# Side-chain swaps at a nanobody–glyoxalase interface

The target was a protein from Flavobacteriales annotated as a glyoxalase, or possibly one domain of it. Its binding site consisted of a loop near the N-terminus and the helices beside that loop.

Target sequence: MPTKIDLRESLNIPISETTTLEEKFQNQTLRPILKLQNDLYLSFFTNYATRQNADFNLLSTAKKNLFIEQSLQNDLVLKNTLIGMTIGMFILEEMKIYNSDSKVFNKRIITMLIERLKSQIEKY

Starting binder, a 116-residue nanobody: QLQLVESGGGLVQAGGSLRLSCTASGSVYLMGWFRQGPGKEREFVAVIVWSSGSTYYVDSVKGRFTISRDNAKNTLYLQMNSLKSEDTAVYYCAADLSLNSPDTYWGKGTRVTVSS

Predicted complex (target, then binder):
Amino acid sequence: MPTKIDLRESLNIPISETTTLEEKFQNQTLRPILKLQNDLYLSFFTNYATRQNADFNLLSTAKKNLFIEQSLQNDLVLKNTLIGMTIGMFILEEMKIYNSDSKVFNKRIITMLIERLKSQIEKY
Amino acid sequence: QLQLVESGGGLVQAGGSLRLSCTASGSVYLMGWFRQGPGKEREFVAVIVWSSGSTYYVDSVKGRFTISRDNAKNTLYLQMNSLKSEDTAVYYCAADLSLNSPDTYWGKGTRVTVSS
Repeated sequence: MPTKIDLRESLNIPISETTTLEEKFQNQTLRPILKLQNDLYLSFFTNYATRQNADFNLLSTAKKNLFIEQSLQNDLVLKNTLIGMTIGMFILEEMKIYNSDSKVFNKRIITMLIERLKSQIEKY
Repeated sequence: QLQLVESGGGLVQAGGSLRLSCTASGSVYLMGWFRQGPGKEREFVAVIVWSSGSTYYVDSVKGRFTISRDNAKNTLYLQMNSLKSEDTAVYYCAADLSLNSPDTYWGKGTRVTVSS
């Protein structure tokens, strides 16, 4: 049976002796999961955005970017849903790391998702 | 669409060496190698950050395999030394175009067979 790790066909960013735990977790756990689930994040966010503003697809790139930032920073239900989609793909070892400082890792997840959604805005 | 073309696979005796190559059709941020052995899931082998040359290897190949690049030829290499039967696999070149790239691009693979 494939494991959760087997599903993650991602190039891992190299670590060095100066790499922090947060950076290592970002590069070796979060980044692969976000890549694996990219289409789900896009689909979920697109539906959310059009429910908030029926004309979302007509917005300028600058306004779409601002909406993405403000929504993921300020809408608690959206944030917790996207965080849950992400941490649900952890193995137990990763969950232990996450549980040691969940506020820091939640902030990192949201930051990475904002950048990921903004980087694909021209695909909409 | 980025294209990746691997070469250099073949049959080699255990303890031997082989060098794989992969040429990219455009600019990349990360390039690396995966492999899929018979009846196994595809697994990560090694990666290089194109600009800095920083590398990372799976533990099972560390000290035996060396990943490198040639910027002028836009070509990635994998030098495989002290080959073992467990290294028998189809080796795939892979690339990400940016840190936040939504996709990874894949070559079609090159077969490496290590005989005892």

Residues are numbered sequentially along each chain, not by an antibody scheme. The target loop presented the nonpolar Leu11, Ile13 and Pro14, while the helices supplied Gln26, Arg31, Lys35, Met112, Glu115, Arg116 and Gln120, among others.

Every structure and effect described here came from computational prediction, not measurement. Each variant was compared with the baseline, meaning the best design up to that point.

## The helical face and target Leu11

Adding Asn100Asp to the binder's third complementarity-determining loop (CDR3) was predicted to weaken binding. Asn100 had only grazed target Glu115, Arg116 and Ser119, and the variant could not be placed reliably on the target. Aspartate has nearly the shape of asparagine but carries a negative charge, which might have attracted Arg116 or repelled Glu115. The contacts did not settle the cause.

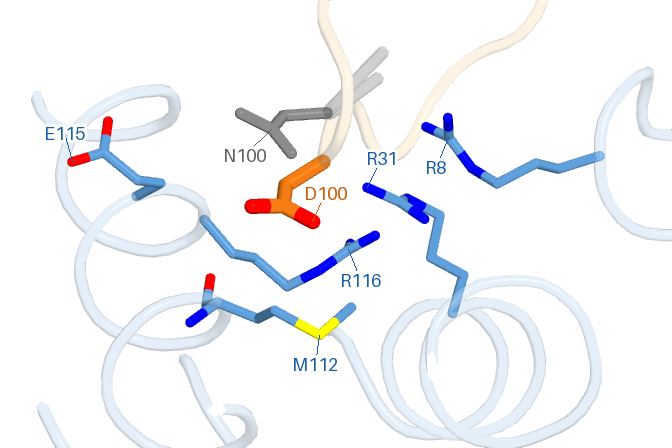
Asn100Asp near target Arg31, Met112, Glu115 and Arg116, with the old side chain in gray, the new one in orange and target residues in blue. These views use one predicted model apiece and draw its polar contacts as dashes; the text counts only contacts that most of the models share.

For Leu30His, at the end of the binder's CDR1, the computed effect on binding was unfavorable. Leu30 had rested against target Leu11, whereas the histidine variant had no dependable binding geometry. A polar ring was probably a poor substitute in a contact between two hydrocarbon side chains.

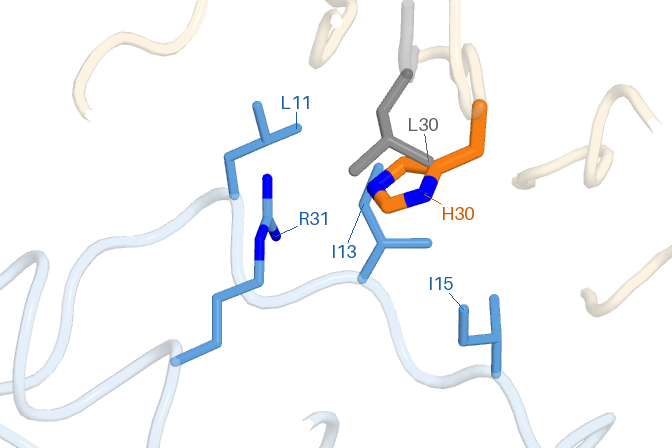
Leu30His with target Leu11, Ile13, Ile15 and Arg31.

Once Asp96Val was introduced at the start of CDR3, the binder was expected to hold the target more loosely. Asp96 had touched target Leu11 and formed salt bridges with Arg31 and Lys35. The valine complex was too uncertain to interpret, but an uncharged side chain cannot form those bridges, which likely accounted for the loss.

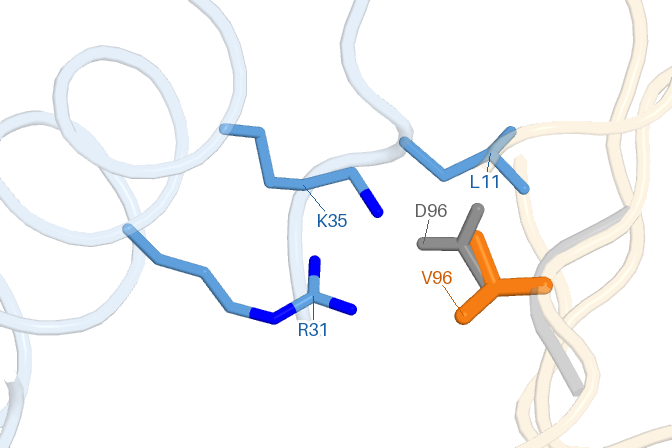
Asp96Val laid onto the baseline pose, with target Leu11, Arg31 and Lys35.

Putting Asp96Leu into the binder was predicted to make binding weaker, and no convincing arrangement of the two chains emerged. Leucine could in principle offer target Leu11 more nonpolar surface than valine, but that apparently did not replace the pairing with Arg31 and Lys35.

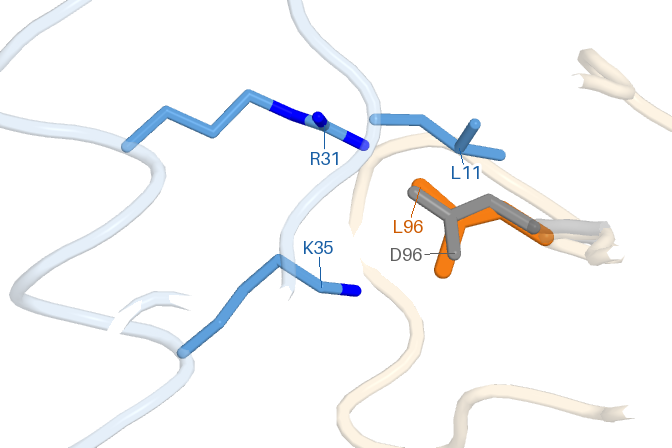
Asp96Leu superimposed on the baseline pose, beside target Leu11, Arg31 and Lys35.

The binder swap Asn100Gln had an unfavorable modelled effect. Glutamine kept the amide that had brushed target Glu115, Arg116 and Ser119 and extended it by one carbon, yet the binder's placement became uncertain. Two conservative replacements had thus fared worse than asparagine, a preference its light contacts did not explain.

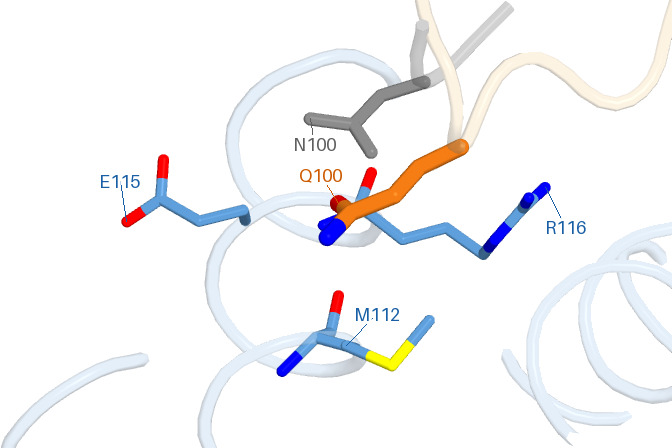
Asn100Gln with target Met112, Glu115 and Arg116.

With Asp96Gln in place, the binder was expected to bind more loosely, and its position on the target was unresolved. Glutamine can form hydrogen bonds but lacks the charge that had paired with target Arg31 and Lys35. Polarity alone therefore seemed insufficient, and the starting design remained the baseline.

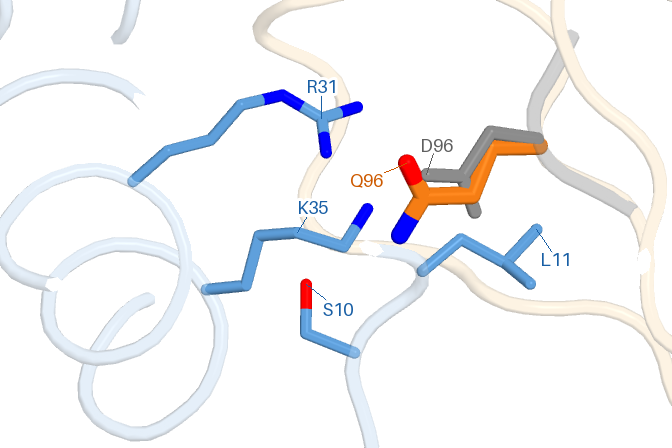
Asp96Gln laid onto the baseline pose, with target Ser10, Leu11, Arg31 and Lys35.

## Target Lys35 and the neighboring loop

Adding Ser101Asp to CDR3 was predicted to make binding much tighter. Serine and aspartate both made a backbone hydrogen bond to target Lys35, so the visible changes lay elsewhere. Binder Asn100 now lay against target Arg116 and made a backbone hydrogen bond to it, and binder Pro102 reached target Asn38. Binder Tyr56 lost its contact with target Asn12.

The added negative charge plausibly suited this basic part of the target even without a salt bridge, and it may have helped CDR3 settle against the helices. A swap can therefore matter even when its own contacts look unchanged. Ser101Asp was carried forward in the baseline.

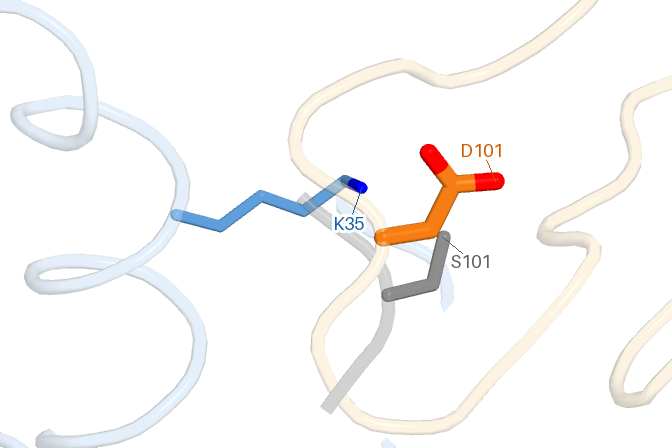
Ser101Asp beside target Lys35.

For Asp103Trp, further along CDR3, the computed effect was strongly unfavorable. Asp103 had made a backbone hydrogen bond to target Lys35, and the variant yielded no trustworthy complex. Backbone bonds depend on loop shape, which a bulky indole could have disturbed. Losing a negative charge near the lysine may also have contributed.

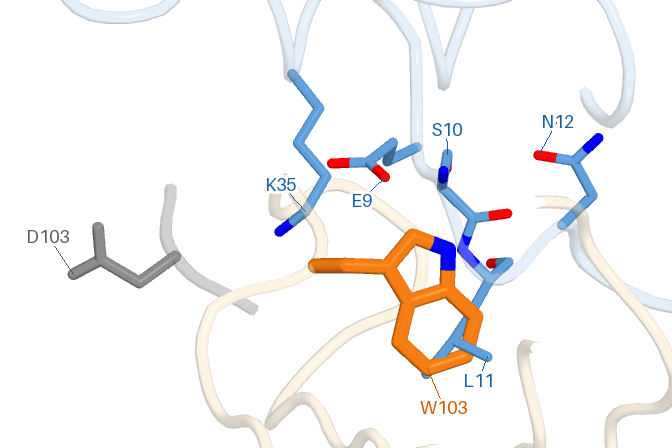
Asp103Trp overlaid on the baseline pose, with target Glu9, Ser10, Leu11, Asn12 and Lys35.

Once it carried Leu30Ala, the binder was expected to hold the target far more loosely. No reliable docking was found, but alanine's single methyl group was probably too short to reproduce leucine's contact with target Leu11. Together with the histidine result, this suggested that the position needed both reach and nonpolar character.

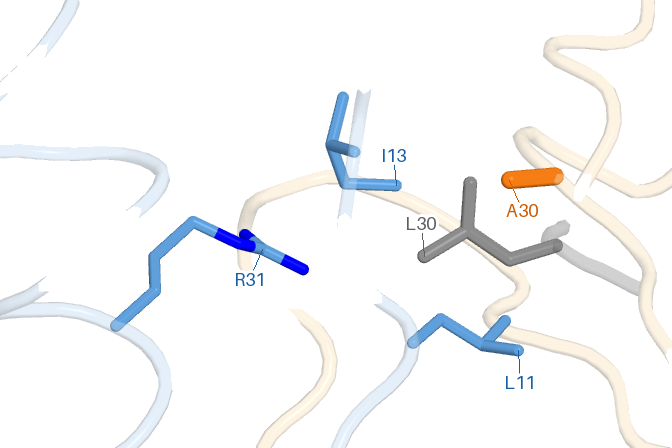
Leu30Ala with target Leu11, Ile13 and Arg31.

## Where the target loop meets the helices

Introducing Leu99Phe into CDR3 was predicted to tighten binding. Phenylalanine kept leucine's backbone hydrogen bond to target Arg31 and also nestled against Ile13, Gln26, Arg31 and Met112. Binder Leu30 gained a contact with target Ile13 as well.

The larger, flat ring appeared to fill the space between the target's loop and helices more fully. Polar residues such as arginine and glutamine can line such a space, because the carbon stems of their side chains offer nonpolar surface. Leu99Phe joined Ser101Asp in the baseline.

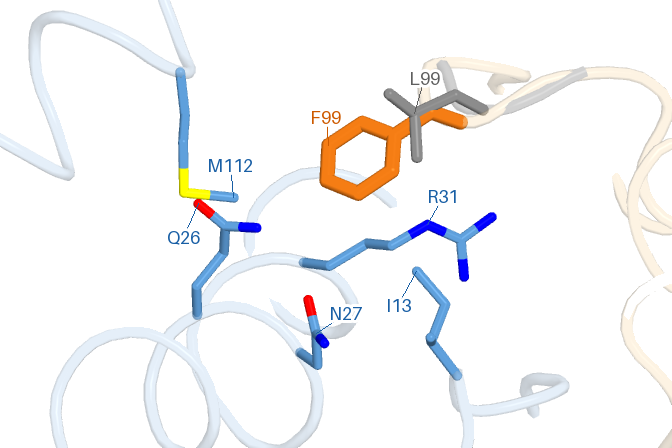
Leu99Phe among target Ile13, Gln26, Asn27, Arg31 and Met112.

The modelled effect of Phe99Gly on binding was strongly unfavorable, and the binder's location became doubtful. The swap deleted the ring that had touched target Ile13, Gln26, Arg31 and Met112. Glycine can still make backbone hydrogen bonds, so the likely costs were lost packing and a more flexible CDR3.

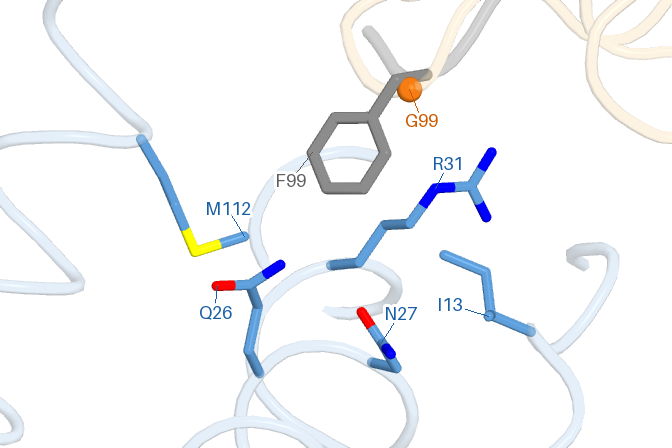
Phe99Gly with target Ile13, Gln26, Asn27, Arg31 and Met112.

With Gly32Ser in the strand following CDR1, the binder was expected to bind much more loosely. Gly32 had only skimmed target Leu11. Serine made fuller contact with that leucine, as did binder Asp96, but binder Val47 lost touch with it and binder Trp106 parted from target Glu9. Glycine may have left the room Leu11 needed, so that even a small side chain shifted the target loop. A new contact at the swapped position did not guarantee a better interface.

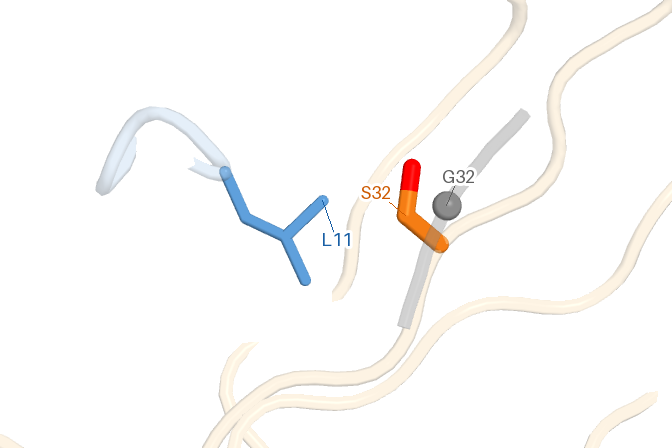
Gly32Ser beside target Leu11.

## The surroundings of target Arg31

Adding Asp96Arg to the binder was predicted to make binding much weaker. Aspartate's salt bridges to target Arg31 and Lys35 could no longer form, and the variant had no well-defined binding mode. Placing a long, positive side chain opposite two other positive ones probably added repulsion and crowding.

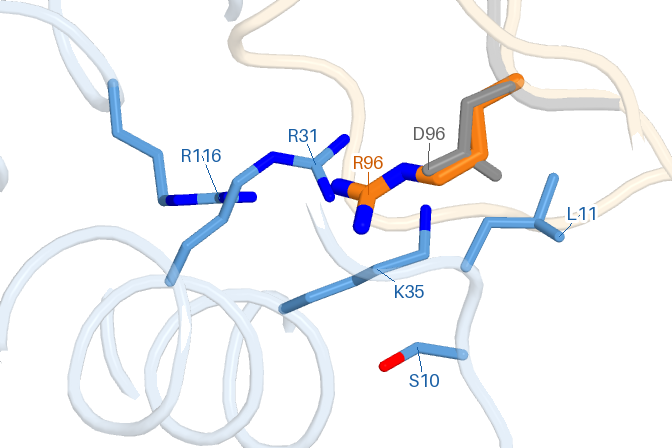
Asp96Arg laid onto the baseline pose, with target Leu11, Arg31, Lys35 and Arg116.

For Thr104Tyr, near the end of CDR3, the computed effect was strongly unfavorable. Thr104 had made only glancing contact with target Lys35, and the tyrosine variant could not be positioned with any certainty. So slight a contact did not explain so large a loss, although threonine may have supported a loop shape that the larger ring could not.

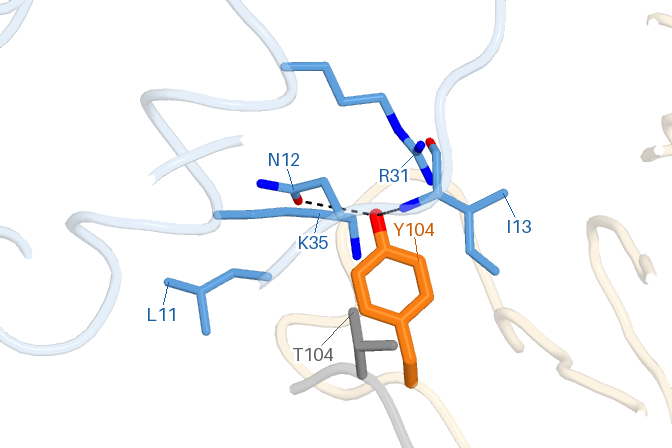
Thr104Tyr with target Leu11, Asn12, Ile13, Arg31 and Lys35.

Once Phe99Trp was made, the binder was expected to hold the target more loosely. Tryptophan preserved the backbone hydrogen bond to target Arg31 and still lay against Ile13, Gln26 and Arg31, but the contact with Met112 disappeared. Since phenylalanine had outperformed leucine, glycine and tryptophan, fit seemed to matter more than sheer size.

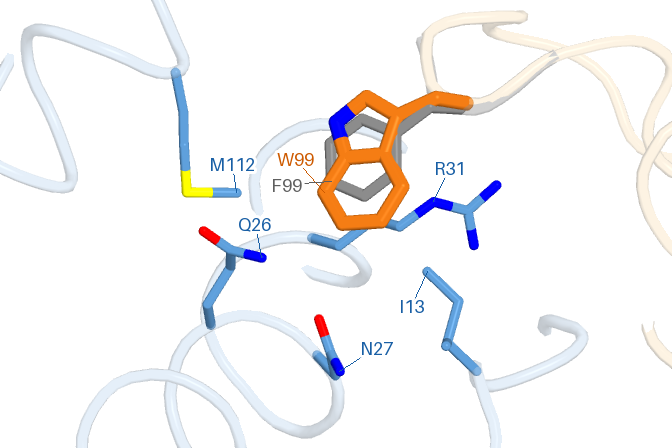
Phe99Trp among target Ile13, Gln26, Asn27, Arg31 and Met112.

Adding Leu30Ala, this time to the baseline containing Phe99, was predicted to weaken binding greatly. Leucine had pressed against target Leu11 and Ile13, both of which alanine scarcely reached. Binder Ala94 also lost target Leu11, binder Phe99 lost target Ile13, and binder Asn100 lost its backbone hydrogen bond to target Gln120.

New contacts from binder Phe44 and Tyr56 to target Asn12, and from binder Asp96 to target Leu11, did not compensate. Leu30 thus appeared to help seat the target loop against several other binder residues.

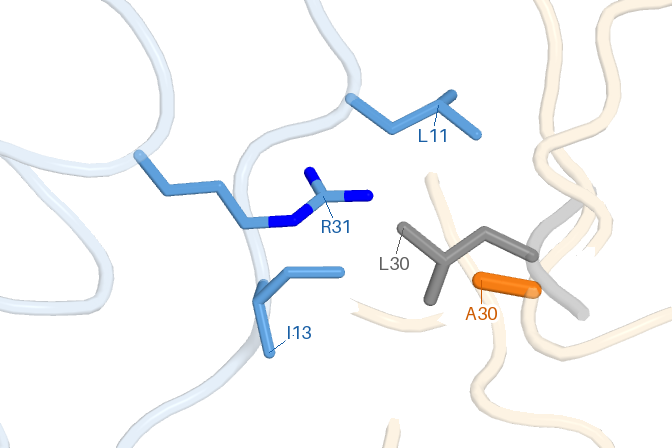
Leu30Ala in the Phe99 background, with target Leu11, Ile13 and Arg31.

The binder swap Asp96Lys had a strongly unfavorable modelled effect and gave no credible complex. Like arginine, lysine reversed the charge that had paired with target Arg31 and Lys35. Nonpolar, neutral polar and positive replacements had all lost to aspartate, pointing to its negative charge as the feature that mattered.

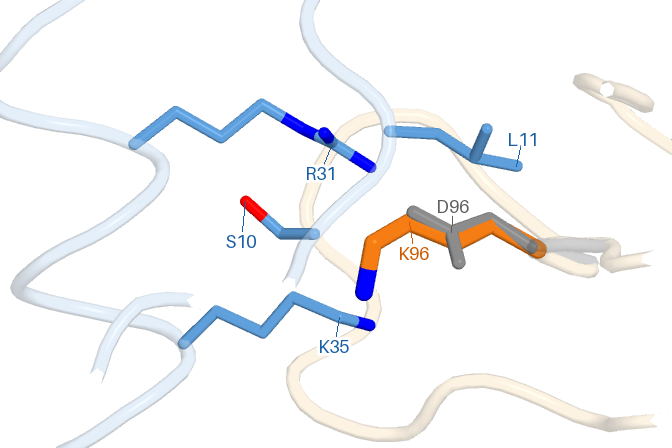
Asp96Lys superimposed on the baseline pose, with target Ser10, Leu11, Arg31 and Lys35.

## The whole interface

The best design combined Ser101Asp and Leu99Phe. It was predicted to bind far better than the starting nanobody, with moderate confidence in the modelled interface.

Final sequence: QLQLVESGGGLVQAGGSLRLSCTASGSVYLMGWFRQGPGKEREFVAVIVWSSGSTYYVDSVKGRFTISRDNAKNTLYLQMNSLKSEDTAVYYCAADLSFNDPDTYWGKGTRVTVSS

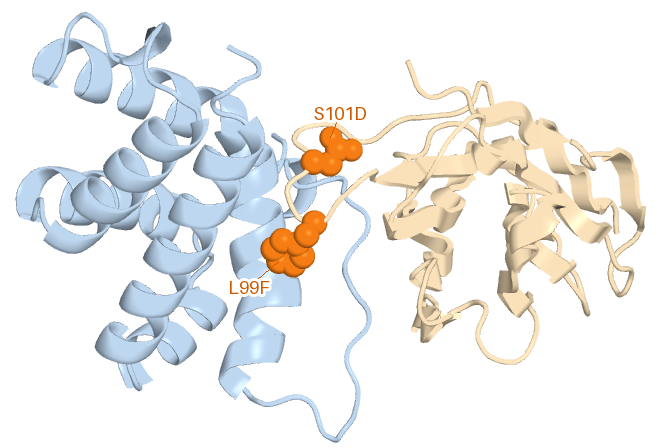
The final complex, with the target in pale blue, the binder in pale orange and the Leu99Phe and Ser101Asp side chains as orange spheres.

Opposite the target's basic patch, the predictions favored an acidic CDR3: Asp96 to bridge target Arg31 and Lys35, and Asp101 and Asp103 where backbone hydrogen bonds engaged Lys35. Within the same binder loop, they preferred asparagine at position 100, beside target Arg116 and Gln120, and threonine over tyrosine at 104.

For nonpolar packing, they favored phenylalanine at binder position 99, spanning target Ile13 and Met112, and leucine at 30, against target Leu11 and Ile13. Glycine at binder position 32 apparently left room for Leu11. Binder Phe34, Arg42, Val47, Val49 and Tyr56 also contacted the target loop but were never varied.

The predictions argued against removing or reversing the binder's charge at 96, making 30 small or polar, and going smaller or larger than phenylalanine at 99. They also disfavored aspartate or glutamine at 100 and added bulk at 32, 103 or 104, even where the original residue hardly met the target.